A nanobody against a DUF3791 domain-containing protein from Bacteroidales

The starting design was a 121-residue nanobody that sat with all three CDR loops against a mostly helical face of its target, a DUF3791 domain-containing protein from Bacteroidales. Nothing was measured experimentally: all structures and binding effects here are computational predictions.

Target sequence: MTREHVEYITAVIGTLSLMLGVSSSCIYNRINAAGIIDGYLVKCYDVLHTFSLEYVAQDIIDIMKRKGLEIC

Starting nanobody: QVQLVESGGRLVQTGGSLRLSCAASGDTFDIVIMGWFRQAPGKEREFVAAILWATGYTYYADSVAGRFTISRDNAKNTVALQMNSLKPEDTAIYYCAAAVLGEDRSFYDYWGQGTQVTVSS

This is the structural model for those sequences.
């Protein structure tokens, strides 16, 4: 995992934490268990990083909802 | 295993409009991004547009921004590309592509067969 990817993941999780009012560690644990860290944020970085952090955060919320999974 | 089938490519005049469609079938539940690419003869395949599957947010290559619109129909697992103000430079084979959550291949895991768009002067 590159430095750019780590910084991006951190920024997205921070944005989710602000939007949802929950801890970053809870968000990380939940979305990582759903495969979103490696299977989405890293895999699709080239497209995703062109969107705002708020758009990507909202997209993750909607993915989790579709899967029947709660973010904290 | 996702299957993608493009349709709608044809000959049009410069300044004309055309709508391409891509139908996704199979294990479509975990699609996270769909997009369009194009390849002109003797050139590398280039990105055209993408749509985030859950939210519908869109992103466009600079060369097509303002002229092309990508859209989706959630119920039918289809994506469309509306192409307006077409130029001869838009002549290419257009490919639909899909990224699936957690598959460990390339960014886009599945590709359609392509549909030919030809823009005459």
């Amino acid at each position: 995992m590159t430095r750019e990817h780590v910084e991006y993941i951190t920024a997205v999780i921070g944005t989710l934490s602000l939007m949802l009012g929950v801890s970053s560690s809870c968000i990380y644990n939940r979305i990582n268990a759903a495969g979103i860290i490696d299977g989405y944020l890293v895999k699709c970085y080239d497209v995703l990083h062109t969107f705002s952090l708020e758009y990507v955060a909202q997209d993750i919320i909607d993915i989790m909802k579709r899967k029947g999974l709660e973010i904290c | 295993q996702v299957q993608l089938v493009e349709s709608g490519g044809r000959l049009v005049q410069t300044g004309g409009s055309l709508r391409l469609s891509c139908a996704a079938s199979g294990d479509t539940f975990d699609i996270v991004i769909m997009g369009w690419f194009r390849q002109a003869p003797g050139k590398e395949r280039e990105f055209v547009a993408a749509i985030l599957w859950a939210t519908g947010y869109t992103y466009y290559a600079d060369s097509v921004a303002g002229r092309f619109t990508i859209s989706r129909d959630n119920a039918k697992n289809t994506v469309a590309l509306q192409m307006n103000s077409l130029k001869p430079e838009d002549t290419a084979i257009y490919y639909c592509a899909a990224a699936v959550l957690g598959e460990d291949r390339s960014f886009y895991d599945y590709w359609g067969q392509g549909t030919q768009v030809t823009v005459s002067s």

Residues are numbered sequentially along each chain, without an antibody numbering scheme. In CDR1, the binder's V32 and I33 lay against target Y40, while D30 formed a salt bridge with target K67. CDR2 covered the target from L48 to I63, and CDR3 ran along the stretch from I36 to V47. Each step made one or more swaps in the parent sequence, meaning the best design up to that point.

The first step was Y59I in CDR2, where the tyrosine had rested against target T50 and F51. The variant was predicted to outperform the parent sequence and was carried forward. Isoleucine kept both partners, so the contacts alone did not explain the gain, though a compact aliphatic side chain may have fitted beside the F51 ring more easily.

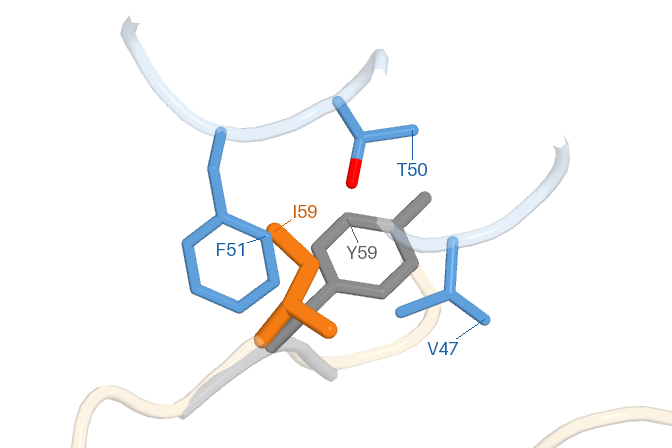
Y59I beside target V47, T50 and F51, with the old side chain gray, the new one orange and target residues blue. In every panel, a dashed line is a polar contact in that particular model; the description keeps to bonds found in a majority of the models.

Step 2 combined F29T in CDR1 with R105K in CDR3. The phenylalanine had leaned on target R66, and the arginine had only grazed target D38 and V42. Together the swaps were predicted to preserve affinity, and the parent sequence stayed. T29 just brushed R66 and K105 found no lasting partner, suggesting that neither original side chain contributed much.

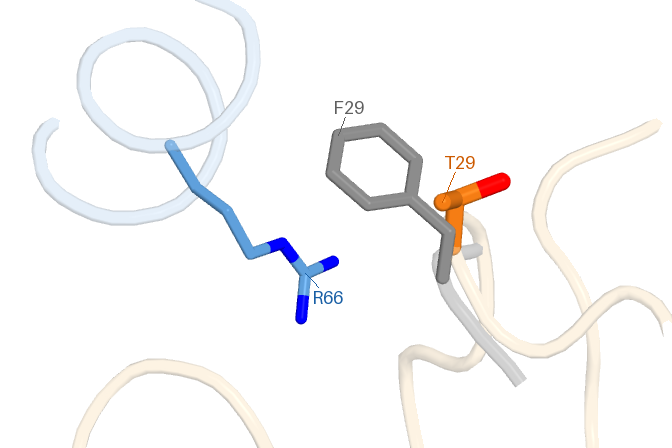
F29T next to target R66.

Step 3 paired L52Y in CDR2 with F107K in CDR3. The leucine had nestled against target L48, F51 and D59, and the phenylalanine against target C44, D46 and V47. In silico, affinity declined sharply, and the pair was dropped. The variant could not be placed reliably on the target. Crowding at 52 and a charge beside nonpolar surface at 107 were both plausible causes, but this step could not separate them.

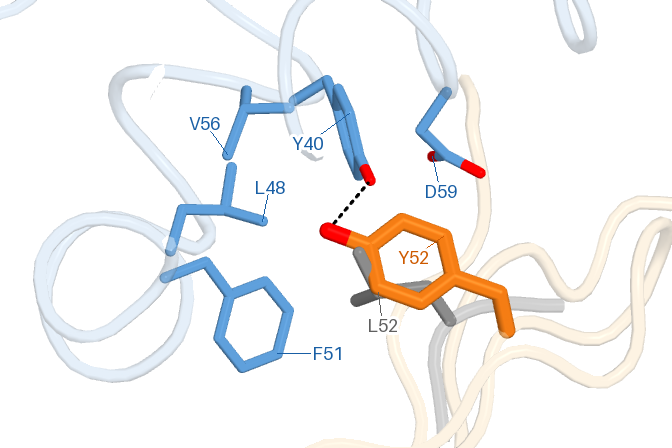
L52Y with target Y40, L48, F51, V56 and D59.

Step 4 made the single swap L101W in CDR3, where leucine had touched target I36, G39, Y40 and K67. It greatly weakened predicted binding and was rejected. Tryptophan kept I36 and K67 and reached A34 and I63, but gave up G39 and Y40, while the binder's F107 lost target D46. The indole was probably too large for the leucine's niche, and its new contacts did not make up for the altered fit.

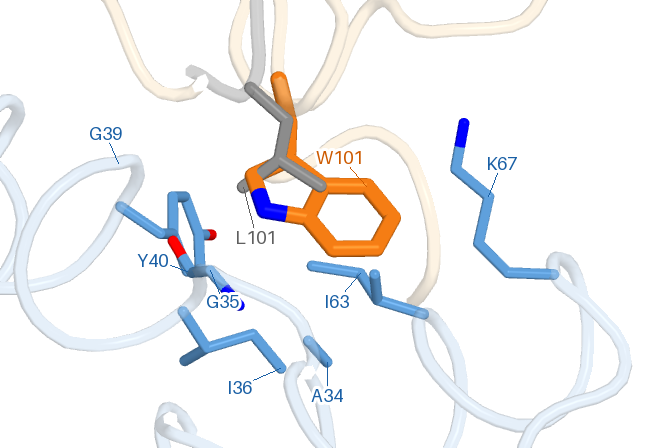
L101W among target A34, G35, I36, G39, Y40, I63 and K67.

Step 5 was D104S, at a CDR3 aspartate that had made only glancing contact with target K43. The variant matched the parent sequence in the predictions and was not adopted. S104 formed a backbone hydrogen bond to K43. That bond may have offset the loss of a negative charge near the lysine, or both may have mattered little.

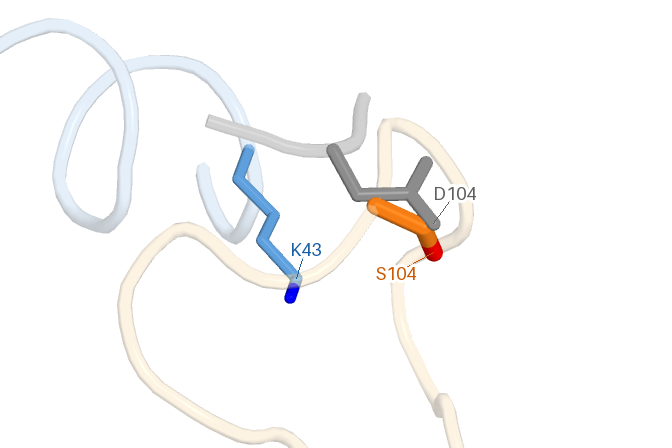
D104S beside target K43.

Step 6 brought together V32I, A54L and R105N, one in each loop. V32 had touched target Y40, A54 had sat against target D62 and I63, and R105 had skimmed target D38 and V42. The set was predicted to reduce affinity severely and was discarded. I32 added contact with I63, L54 extended to R66, and N105 had no stable partner. Nearby, the binder's L52 lost target L48, and its T55 lost both contact with target D62 and the backbone hydrogen bond to D59. The extra bulk may have wedged CDR2 out of place, although no single swap could be blamed.

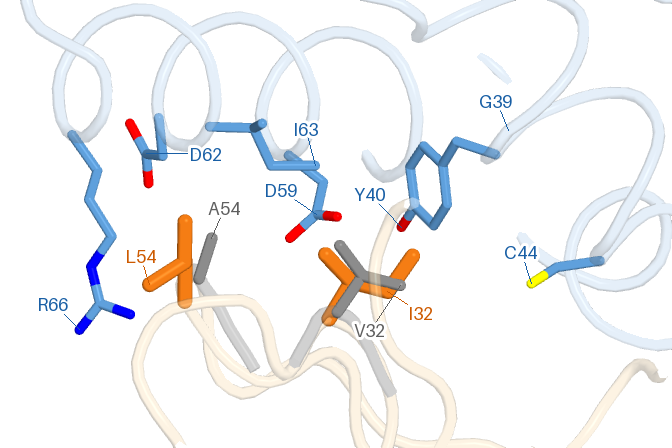
A54L and V32I with target G39, Y40, C44, D59, D62, I63 and R66.

Step 7 took L52Y alone, again replacing the leucine that met target L48, F51 and D59. Computed affinity fell far below that of the parent sequence, which was retained. Once more there was no dependable binding arrangement. The longer, rigid tyrosine probably could not fit the space that leucine filled. This swap was enough to account for the loss in step 3, leaving the effect of F107K unknown.

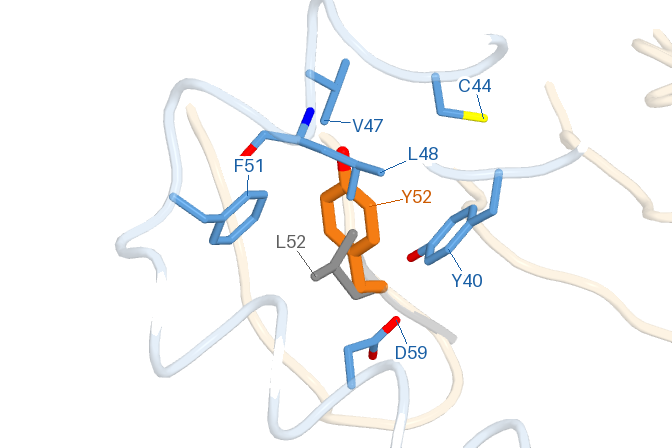
L52Y, laid onto the earlier design's pose, with target Y40, C44, V47, L48, F51 and D59.

Step 8 joined T55K in CDR2 to G102F in CDR3. T55 had touched target Q58, D59 and D62, hydrogen bonding to D59 through both side chain and backbone. G102 had shared a backbone-to-backbone hydrogen bond with target G39. The pair weakened modelled binding markedly and was set aside. K55 gained a salt bridge with D62 and kept the backbone bond to D59, but lost the side-chain one. F102 lost the bond to G39 and only brushed G35 and G39. Either loss could have mattered, and the new salt bridge did not rescue the design.

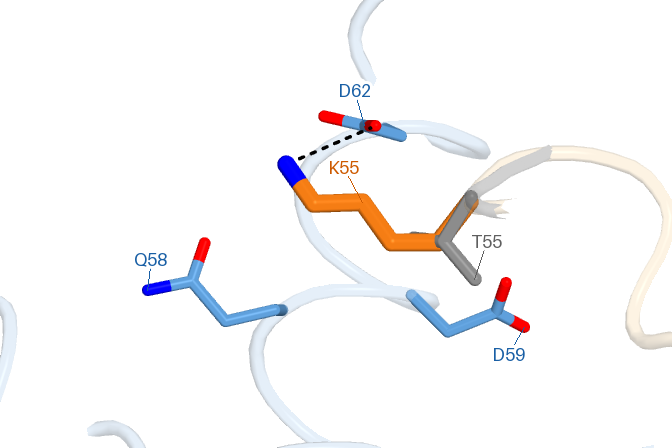
T55K with target Q58, D59 and D62.

Step 9 combined A54S and F107V. The alanine had lain against target D62 and I63, and the phenylalanine against target C44, D46 and V47. This variant was predicted to outperform the parent sequence and replaced it. S54 kept D62, gave up I63 and hydrogen bonded to target R66, while V107 touched only C44. The new bond may have helped, or the smaller valine may have let CDR3 settle more comfortably; neither swap was tested alone.

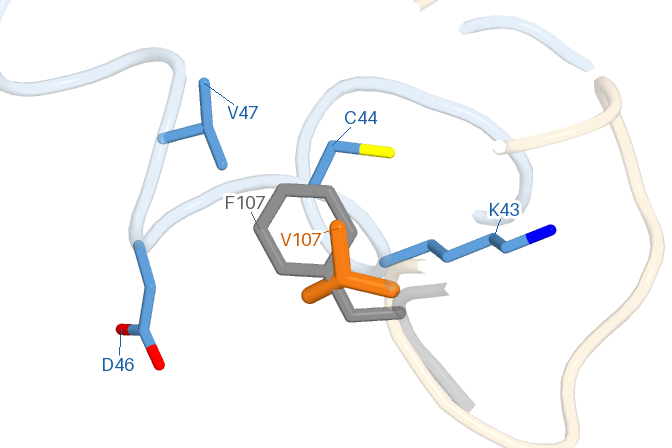
F107V with target K43, C44, D46 and V47.

Step 10 was A99I in CDR3, where alanine had only just reached target C44. It was predicted to reduce affinity and was not kept. Isoleucine pressed against target K43 and C44, but the binder's V107 lost its own contact with C44. The larger side chain seemed to compete with its neighbor for the same patch.

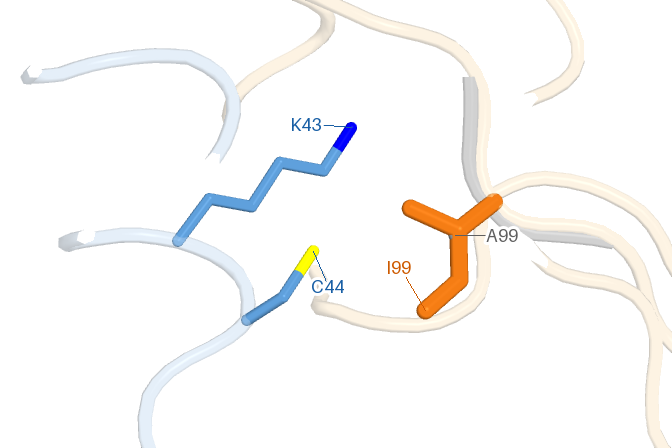
A99I beside target K43 and C44.

Step 11 made the swaps I31Y, S54T and T55D. In CDR1, the backbone of I31 had hydrogen bonded to target R66. S54 had touched D62 and bonded to R66, while T55 had met Q58 and D62 and bonded to D59. In silico, affinity dropped steeply, and the parent sequence stood. No trustworthy complex emerged. An aspartate facing the target's D59 and D62 would be expected to repel them, but the other swaps may also have contributed.

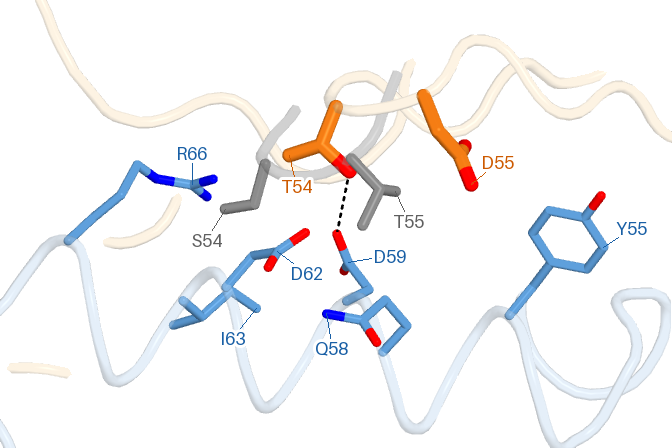
T55D and S54T with target Y55, Q58, D59, D62, I63 and R66.

Step 12 combined F29L, T55N and G102S. F29 had rested on target R66 and K67, T55 had held its place at Q58, D59 and D62, and G102 had bonded to G39. The set substantially weakened predicted binding and was rejected. L29 only grazed R66. N55 kept the backbone bond to D59 and bonded to the backbone of target Y55, but lost Q58, D62 and the side-chain bond to D59. S102 kept the G39 bond and added one to target K43, while the binder's E103 came close to the like-charged target D38. The altered fit at 55 and this repulsion were both possible causes.

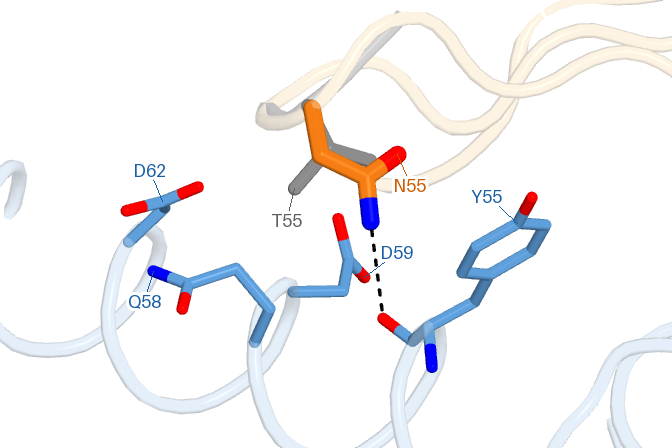
T55N with target Y55, Q58, D59 and D62.

Step 13 was G102L by itself, at the glycine whose backbone paired with target G39. It underperformed the parent sequence in the predictions and was dropped. Leucine preserved that hydrogen bond and added contact with target G35, so no lost contact explained the decline. Glycine may have allowed a loop shape that is costly for residues with side chains, which would also fit the phenylalanine and serine variants.

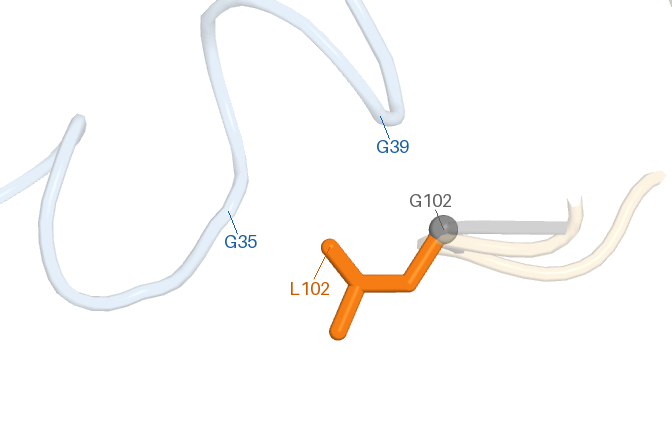
G102L beside target G35 and G39.

Step 14 paired V32D with T55G. The valine had lain against target Y40, and the threonine against Q58, D59 and D62. The pair was predicted to reduce affinity drastically and was discarded. The complex could not be modelled with any certainty. Aspartate put a charge where a nonpolar group had met an aromatic ring, and glycine removed the hydroxyl that had bonded to D59, so either could have been responsible.

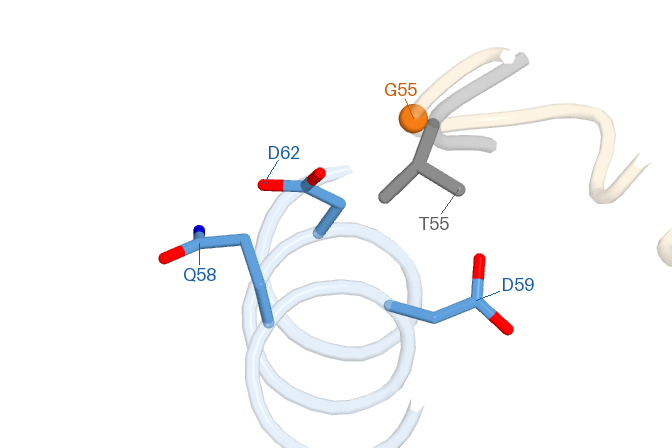
T55G with target Q58, D59 and D62.

Step 15 was T58V in CDR2, where threonine had made slight contact with target F51. Computed affinity was on par with the parent sequence, which stayed in place. The similarly shaped valine touched F51 just as lightly, suggesting that the hydroxyl did little for the interface.

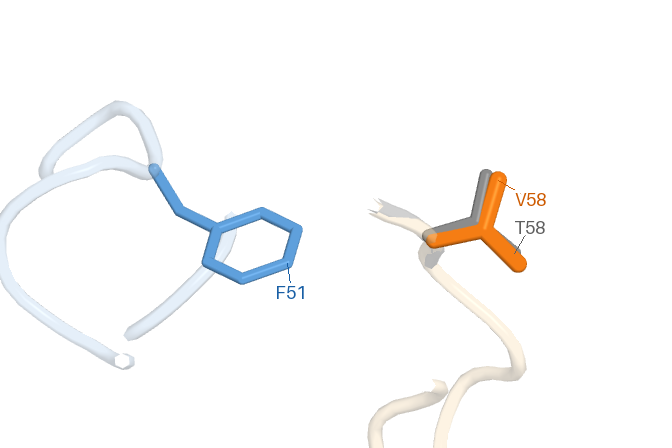
T58V near target F51.

Step 16 combined S54A, D104S and S106N. S54 had touched target D62 and bonded to R66, while D104 and S106 in CDR3 had each only skirted target K43. The set strengthened predicted binding and was adopted. A54 traded the R66 bond for renewed contact with I63, and both S104 and N106 formed backbone hydrogen bonds to K43. Elsewhere, the binder's V100 lost its backbone bond to K43, and L101 lost target K67. A rearrangement of CDR3 around K43 may have helped. D104S alone had been neutral in an earlier parent sequence, and no swap could be credited individually.

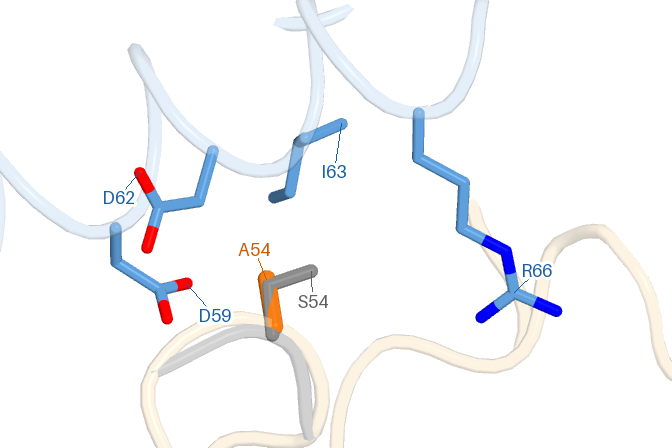
S54A with target D59, D62, I63 and R66.

That variant was the best design overall. It differed from the start by Y59I, D104S, S106N and F107V, had a confidently modelled interface, and was predicted to bind far better.

Final nanobody: QVQLVESGGRLVQTGGSLRLSCAASGDTFDIVIMGWFRQAPGKEREFVAAILWATGYTIYADSVAGRFTISRDNAKNTVALQMNSLKPEDTAIYYCAAAVLGESRNVYDYWGQGTQVTVSS

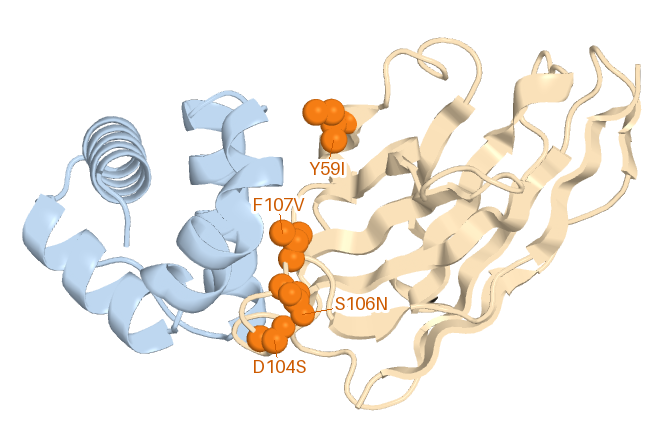
The whole final complex, with the target pale blue, the binder pale orange and side chains that differ from the start as orange spheres.

For this target, the predictions favored modestly sized nonpolar side chains on the hydrophobic surface. Single swaps supported leucine at binder position 52 against target L48 and F51, leucine at 101 against I36, G39 and Y40, and isoleucine at 59 against T50 and F51. They also supported a small alanine at 99 and glycine at 102, whose backbone paired with target G39. With less direct evidence, the best design used V32 and I33 against target Y40, a small residue at 54 near D62, and valine at 107 against C44.

Among the polar contacts, the predictions favored keeping the binder's T55 bonded to target D59, although it was only ever replaced alongside other swaps. Target K43 was held by backbone bonds from binder positions 104 and 106 and a salt bridge from D109. That bridge and the one from binder D30 to target K67 were never tested, while positions 29, 58 and 105 appeared tolerant. The changes to avoid were large aromatics at 52 or 101, added bulk at 99 or 102, and probably acidic residues at 32 or 55. Extra contacts repeatedly failed to raise predicted affinity when they came at the expense of existing ones.